# Mutating a minibinder against a helix-turn-helix DNA-binding protein

This site posed a problem of mixed chemistry: its aromatic and aliphatic side chains lay among lysines and arginines, so a binder had to cover greasy surface while accommodating positive charge. The target was a protein from a protein–DNA complex, annotated with catalytic and helix-turn-helix motifs. The binder had 63 residues, with a long loop between the first two of its three helices.

Target sequence: MKKKKKKEPPLKTNKYRGEKWFPLLGHEKMYEISDYGRLKQIRTSSGQLIKIIQKGIKLKRNGRKELIVNVVSPKTGIANYVPLRFLMEMQFFDRQYVKPIDGDYTNLKLSNLVLVKIKKRTAIAKELL

Starting binder: ESEEEKLADVAEELFSKAAYLAMEKGIKFPFVDDEDESDMSLLKKQNEEVKELLKEWVKEEEQ

Here is the predicted structure of the unmutated complex.
Amino acid sequence: MKKKKKKEPPLKTNKYRGEKWFPLLGHEKMYEISDYGRLKQIRTSSGQLIKIIQKGIKLKRNGRKELIVNVVSPKTGIANYVPLRFLMEMQFFDRQYVKPIDGDYTNLKLSNLVLVKIKKRTAIAKELL
Amino acid sequence: ESEEEKLADVAEELFSKAAYLAMEKGIKFPFVDDEDESDMSLLKKQNEEVKELLKEWVKEEEQ
């Protein structure tokens, strides 16, 4: 059993203990993504330094709430709304499908995400396309 | 797991792949903020360039 001498304090700043930030794949000049499932915009497409944590919009999709973020392409400047979970898949799971262990799609810590294998995946994919 | 569950999971995986492809190319992909919109419905609304890339991805996965 792991001992913890203190209850972790409420988040009073924009920082979690031990959180690590990584340049977002394909968007390295504009965004960083963390192992706690947070997205930071560090620059605008024009290069202005801003360093803003993207809180995301909670939207119900497929019967559950997900965090939706707006990501701007450095290549074209076109913005897209995407589930933040998809960015976690892209960055940390080699674009493979993940689900939260606790069933909470807004809890995107790496420790709460697990790869999902889908039986007959390719055959089903062909039928949908 | 049921066939319905597998279908929903594959649809969501394809939708996430569509998002990755659109972001890589810097193009718009349909994302609907309708709370009840299914991933299967969203796949049908993807632009044709994304759909063709998805079909190529599926063919590569077969090999």
């Amino acid at each position: 059993m792991k001992k913890k001498k203190k209850k972790e304090p409420p988040l009073k700043t924009n920082k979690y203990r031990g959180e690590k930030w990584f340049p977002l794949l394909g968007h390295e000049k504009m965004y960083e993504i963390s192992d706690y499932g947070r997205l930071k915009q560090i620059r605008t497409s024009s290069g202005q330094l801003i360093k803003i944590i993207q809180k995301g919009i909670k939207l119900k999709r497929n019967g559950r709430k997900e965090l939706i973020v707006n990501v701007v392409s450095p290549k074209t400047g076109i913005a897209n709304y995407v589930p933040l979970r998809f960015l976690m898949e892209m960055q940390f799971f080699d674009r493979q499908y993940v689900k939260p262990i606790d069933g909470d799609y807004t809890n995107l810590k790496l420790s709460n995400l697990v790869l999902v294998k889908i039986k007959k995946r390719t055959a089903i994919a062909k039928e949908l396309l | 797991e049921s066939e319905e569950e597998k279908l929903a999971d594959v649809a969501e995986e394809l939708f996430s792949k569509a998002a990755y492809l659109a972001m890589e190319k810097g193009i718009k992909f349909p994302f609907v903020d309708d709370e009840d919109e299914s991933d299967m419905s969203l796949l049908k609304k993807q632009n044709e360039e994304v759909k063709e890339l998805l079909k190529e991805w599926v063919k590569e996965e077969e090999q």

All structures and changes in binding described here came from a model's predictions, and none was measured. Each mutant was made from the best binder so far, the working design, and compared with it. Mutations always refer to the binder.

## D9E and E35P

D9, in helix 1, formed a salt bridge with target K99, hydrogen-bonded to Y97 and touched I118. E35, in the loop, lay against target K60. Predicted binding was about the same, and neither mutation was kept. E9 retained K99 and I118 but lost Y97, while P35 still reached K60. The longer acid appeared tolerable, and position 35 seemed not to need a charge.

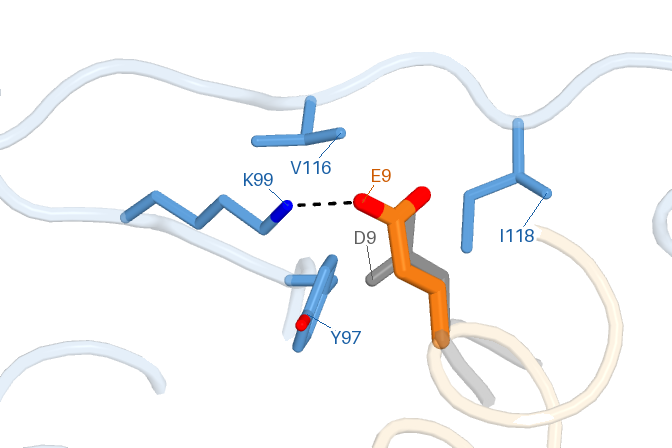
D9E beside target Y97, K99, V116 and I118, with the old side chain gray, the new one orange and target residues blue. The close-ups each come from a single predicted structure, whose polar contacts are dashed; the description keeps to bonds found in a majority of the models.

## D9F and F31W

D9 held its polar links to target Y97 and K99, and loop residue F31 rested against target I68 and Y81. The mutant scored far below the working design. F9 touched target Y97, V116 and I118 but could form no salt bridge. W31 hydrogen-bonded to the target's Y81 backbone but left I68. Lost charge pairing, an oversized ring or both could have been responsible.

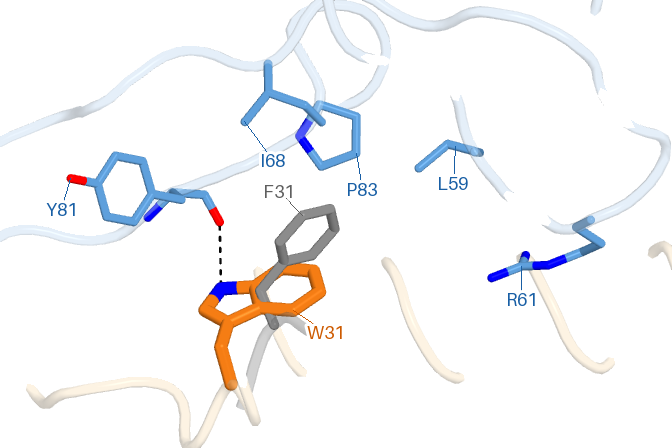
F31W with target R61, I68, Y81 and P83.

## V10Y and L14V

Both positions faced the target's last helix: V10 met I118, I124, A125 and L128, and L14 met A125, L128 and L129. Predicted binding was weaker. Y10 kept the valine's partners and added a hydrogen bond to the target's R121 backbone, but V14 reached only L128. Shortening position 14 may have cost more than tyrosine supplied.

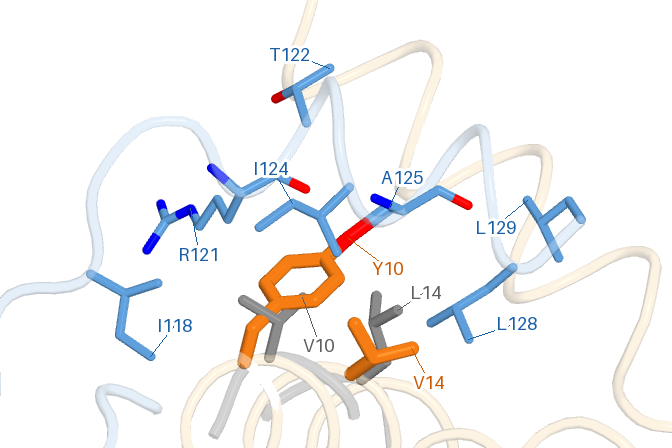
V10Y and L14V with target I118, R121, A125, L128 and L129.

## E24W and F31E

E24, at the end of helix 1, paired with target R95, while F31 covered target I68 and Y81. This mutant scored below the working design. The pose shifted, W24 settled against target L25, G26 and M90, and E31 found no lasting partner. Binder D9 also lost target Y97 and K99. Removing a salt bridge and an aromatic contact together probably loosened the original placement.

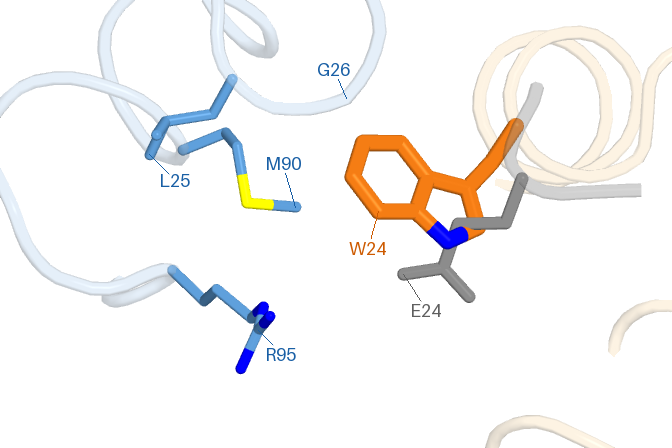
E24W with target L25, G26, M90 and R95.

## D9E and L14F

D9 engaged target Y97, K99 and I118, and L14 spanned target A125, L128 and L129. The pair weakened predicted binding. E9 again gave up Y97, and F14 missed L129. Since D9E had been tolerated earlier, suspicion fell on the rigid phenyl ring, which may have fitted this patch less well than leucine.

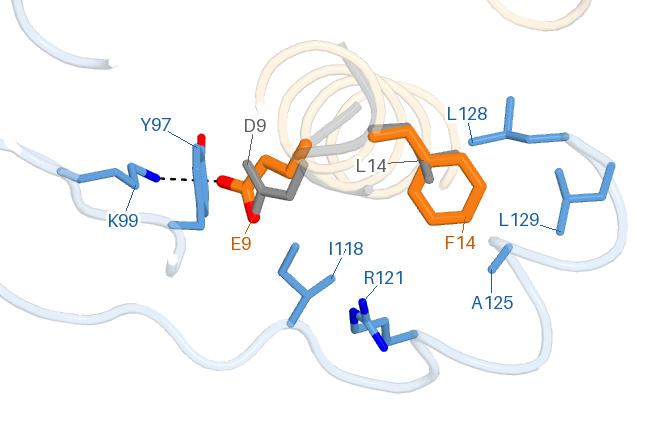
D9E and L14F with target Y97, K99, I118, A125, L128 and L129.

## E12P and G26Q

E12, within helix 1, formed salt bridges with target R64 and R85 and a hydrogen bond with Y97, despite the nearby acid E66. The backbone of loop residue G26 bonded to target T76. Predicted binding was far weaker, and the model could not place the binder reliably. Proline removed the charge and probably distorted the helix, while glutamine may have disfavored a turn that glycine allowed.

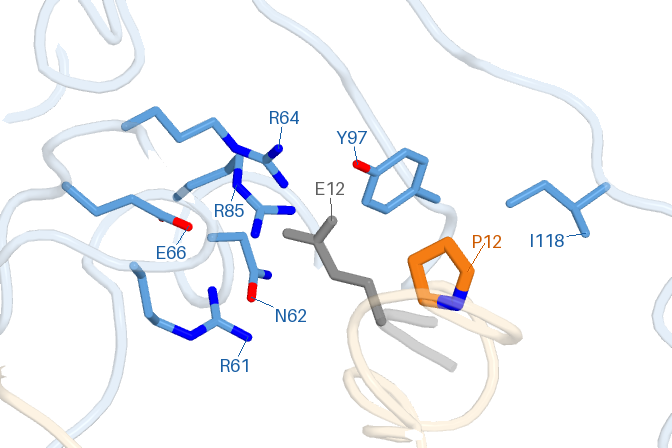
E12P with target R64, E66, R85 and Y97.

## A11G and E62N

A11, in helix 1, only grazed target L128. E62, near the end of helix 3, touched target T122 and paired with K126. The mutant scored level with the working design and was set aside. G11 still brushed L128, and N62 of the binder had no persistent contact, suggesting that this terminal salt bridge was dispensable.

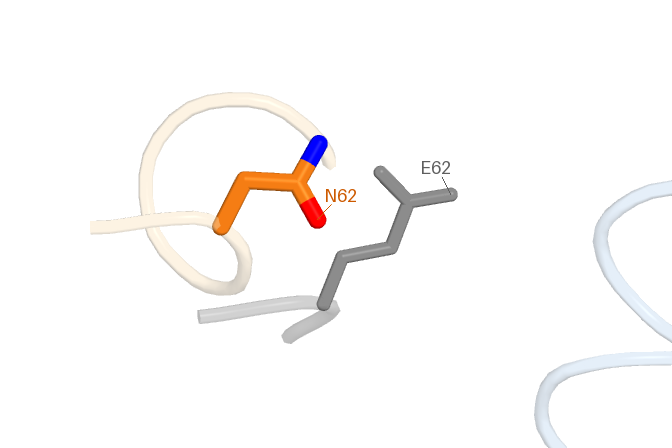
E62N, with the earlier binder superimposed on the new pose and no target residue near enough to show.

## F31Y and D39Y

F31 lay against target I68 and Y81. D39, in helix 2, paired with target R61 and hydrogen-bonded to N62. Predicted binding was stronger, and this mutant became the working design.

Y31 kept its neighbors, reached target P83 and hydrogen-bonded to R61. Y39 lay against target R61, N62 and F86 and hydrogen-bonded to E66. Binder D36, E37 and L42 also gained contacts around target K60 and R61. Tyrosine, a flat ring with a polar tip, plausibly suited this mixed surface, though neither mutation was tested alone.

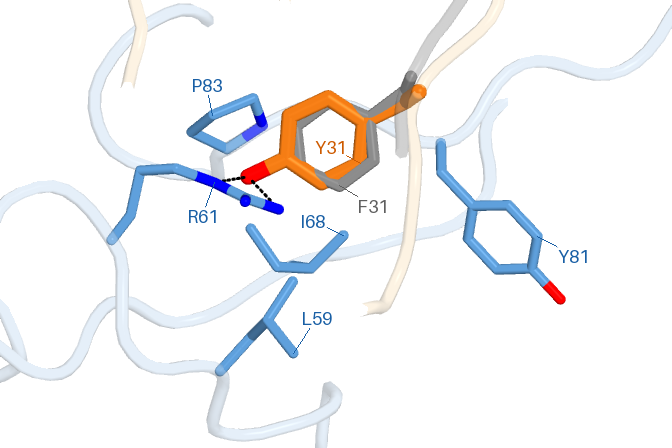
F31Y with target R61, I68, Y81 and P83.

## S16A and K17Q

In the middle of helix 1, S16 touched target F86 and K17 hydrogen-bonded to the target's R95 backbone. The mutant scored above the working design, so both mutations were carried forward. A16 and Q17 kept those same contacts, and binder Y20 gained a hydrogen bond to the F86 backbone. Alanine favors helices, and glutamine removed a positive charge facing a basic target; either might have helped.

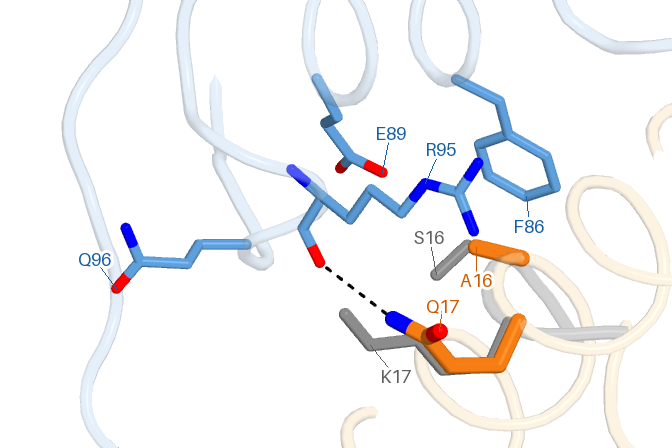
S16A and K17Q with target F86, E89, R95 and Q96.

## L14M and A16S

L14 covered target A125, L128 and L129, and A16 sat against target F86. Predicted binding barely moved, and the working design stayed. M14 preserved all of leucine's partners, as valine and phenylalanine had not, perhaps because it was both long and flexible. S16 still met F86. Tolerance of the restored serine hinted that K17Q had mattered more in the previous mutant, although L14M could have masked a loss.

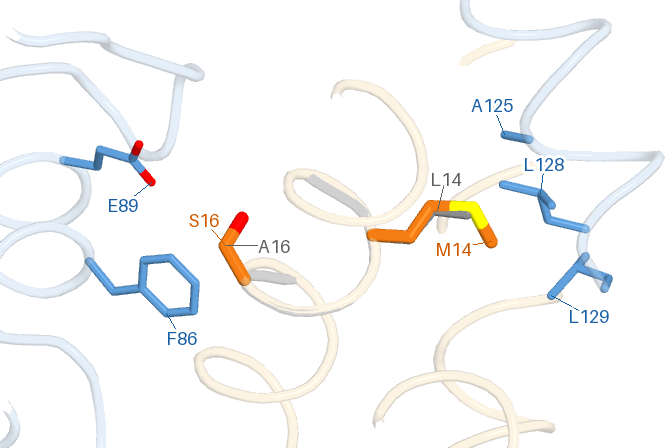
L14M and A16S with target F86, A125, L128 and L129.

## S38T and L54E

Loop residue S38 made glancing contact with target N62, and L54, in helix 3, leaned on target L129. The result was weaker predicted binding. In a shifted pose, T38 had no stable partner, E54 lay against target K51 and I52, and binder V10 lost target I124 and A125. Putting a charge into a hydrophobic contact was the likelier cause.

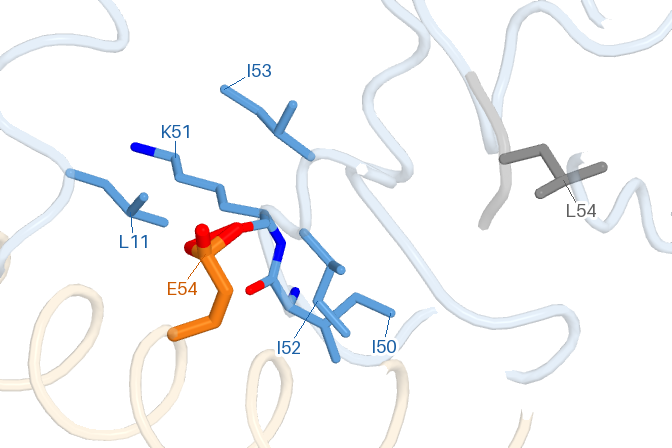
L54E with target I50, K51, I52 and I53, the earlier binder superimposed on the new pose.

## E12R and E62Q

E12 bridged target R64 and R85 and bonded to Y97, while E62 contacted target T122 and K126. The mutant fell below the working design. R12 found a salt bridge with target E89, but lost the original ones and brought positive charge close to R85. Q62 kept its neighbors without the charge pairing. Because E62N had been tolerated, the reversal at position 12 looked more costly.

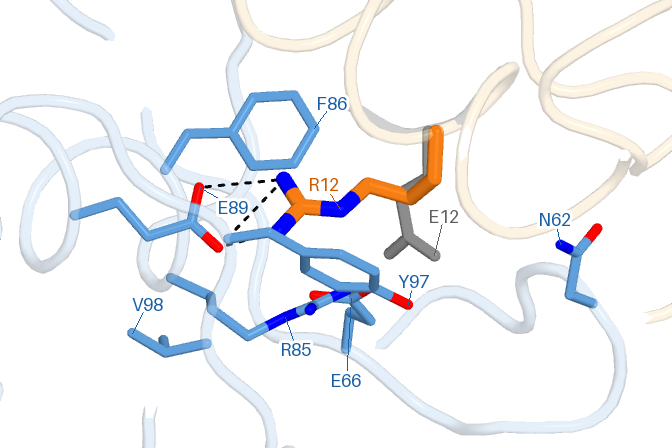
E12R with target E66, R85, F86, E89 and Y97.

## E13D and E62R

E13, in helix 1, touched target Y97 and paired with R121; E62 paired with target K126. Predicted binding was essentially unchanged, and neither mutation was adopted. D13 still reached R121 and Y97 and also touched target I118, while R62 retained only target T122. Either acid seemed to serve at 13, and position 62 tolerated even a reversed charge.

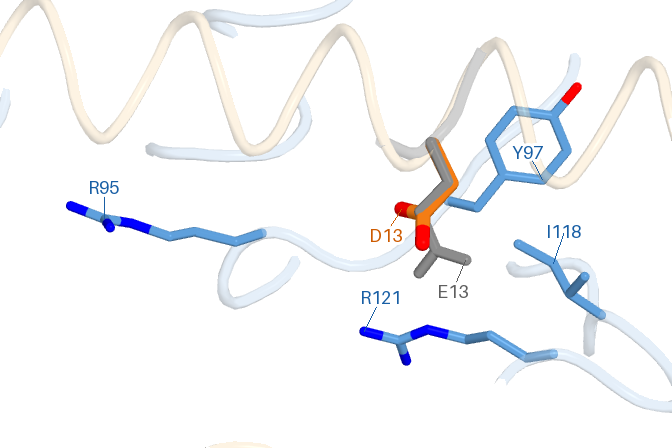
E13D with target R95, Y97, I118 and R121.

## Y20D and I27Y

Y20, in helix 1, nestled among target F86, M90 and R95 and hydrogen-bonded to E89 and the F86 backbone. Loop residue I27 bonded through its backbone to target N80. The mutant scored far below the working design, with no dependable pose. Aspartate removed the ring and would have placed an acid near E89, a plausible cause, but I27Y might also have disturbed the loop.

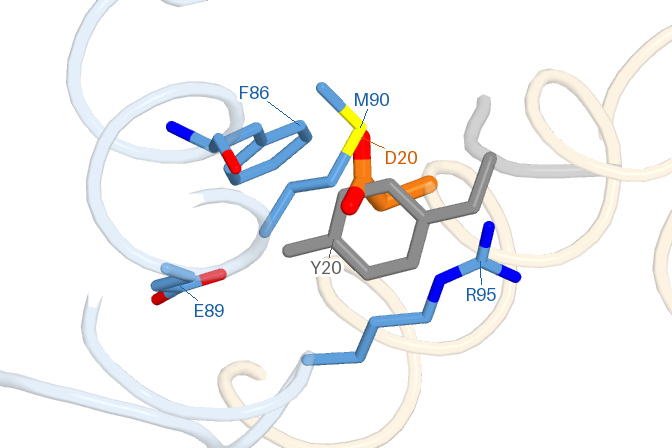
Y20D superimposed on the earlier design's pose, with target F86, E89, M90 and R95.

## E12R and L42K

E12 paired with target R64 and R85, and L42, in helix 2, rested against target R61. Predicted binding came out weaker. R12 again paired with target E89 while crowding the like charge of R85, and K42 made no lasting contact. A second decline with E12R supported a preference for acid there, although lysine may also have been repelled by R61.

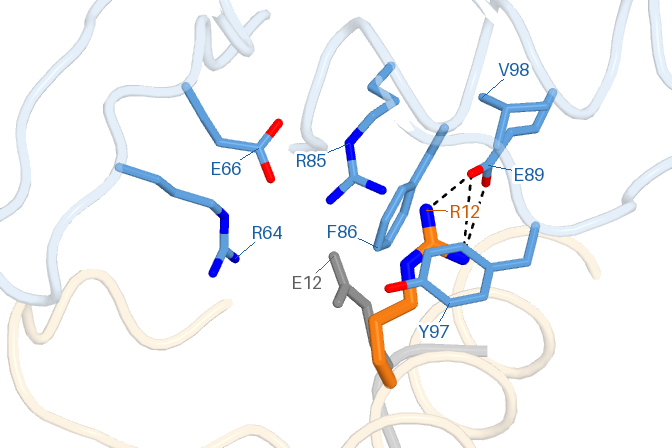
E12R with target R64, E66, R85, E89 and Y97.

## L7A and Y20I

L7, early in helix 1, lightly touched target I124 and L128. Y20 contacted target F86, E89, M90 and R95. This pair scored below the working design. A7 only skimmed I124, and I20 kept M90 and R95 but lost F86 and the hydrogen bonds. Binder V10 also slipped from target A125 and L128. Hydrophobic bulk alone seemed a poor substitute for tyrosine, though L7A may have contributed.

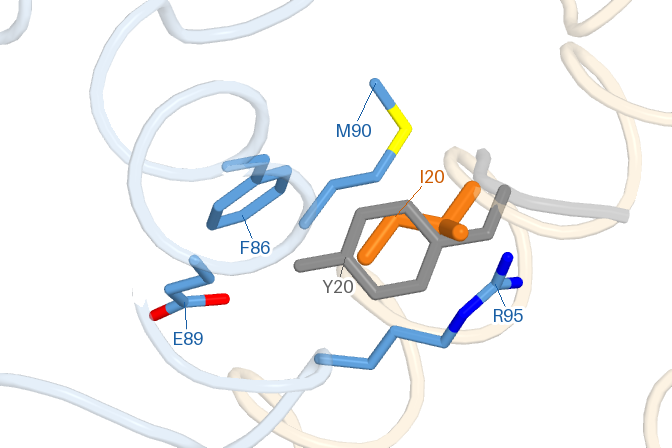
Y20I with target F86, E89, M90 and R95.

## D34N and E37P

In the loop, the backbone of D34 hydrogen-bonded to target R61, and E37 brushed target R61 and N62. Predicted binding was far weaker. Neither new residue held a contact, and binder V32 and Y39 lost their grip on R61 as well. Proline may have reshaped the loop, and removing two acids probably reduced its attraction to this basic stretch.

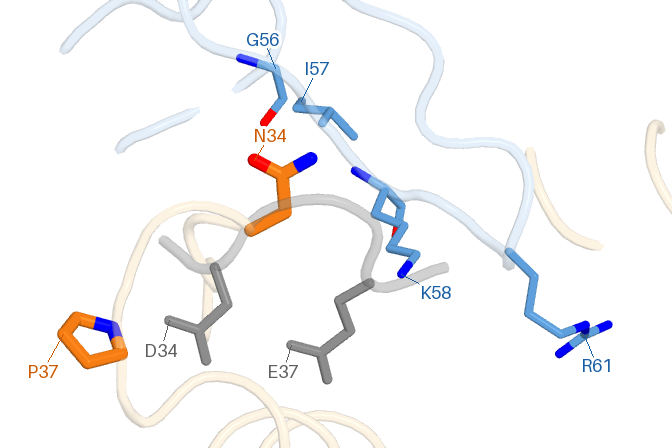
D34N and E37P with target G56, I57, K58 and R61.

## L7W and L42M

L7 sat at the fringe of target I124 and L128, and L42 lay against target R61. The mutant scored about the same as the working design and was not kept. W7 spread over target I124, E127 and L128, and M42 stayed on R61. Binder Y39 lost target P83 and its backbone bond to N62, but whether that offset the added contact was unclear.

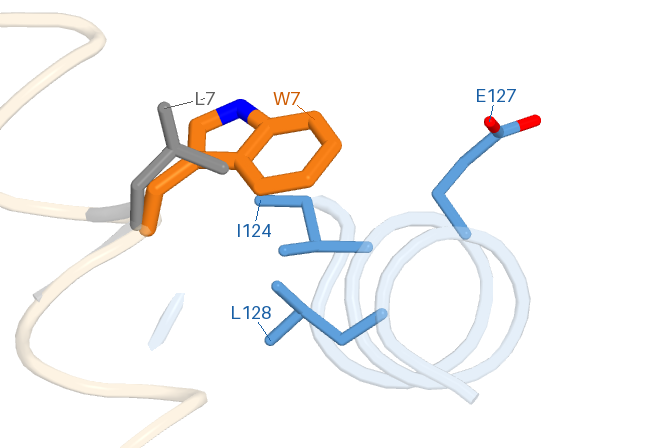
L7W with target I124, E127 and L128.

## The final design

The best binder carried S16A, K17Q, F31Y and D39Y. Its predicted binding was far stronger than that of the starting design, and its interface was modelled with confidence.

Final binder: ESEEEKLADVAEELFAQAAYLAMEKGIKFPYVDDEDESYMSLLKKQNEEVKELLKEWVKEEEQ

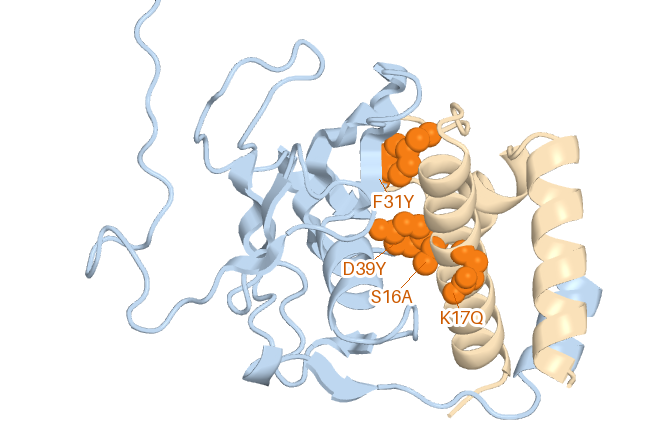
The final complex, with the target pale blue, the binder pale orange and the side chains changed from the start as orange spheres.

## What the target wanted

Mutations came in pairs, so preferences at single positions remained inferences. Along helix 1, the predictions favored acids at 9, 12 and 13, facing target K99, R64 and R85, and R121 respectively. Binder V10, leucine or methionine at 14, and L54 in helix 3 supplied aliphatic cover for the target's last helix. Position 16 worked with a small side chain against target F86, and 17 with neutral glutamine.

Tyrosine was favored where packing and hydrogen bonding met: at binder 20 beside target F86 and E89, and at 31 and 39 around target R61. The loop contributed backbone hydrogen bonds to target K60, R61, T76 and N80, and fared best with G26, I27, D34 and E37 intact. Binder positions 35 and 62 were permissive, and 7 accepted a larger ring.

The predictions argued against arginine or proline at 12, proline at 37, valine or phenylalanine at 14, acids at 20, 31 or 54, and extra positive charge near the target's arginines. Larger aromatics and new contacts did not by themselves improve predicted binding.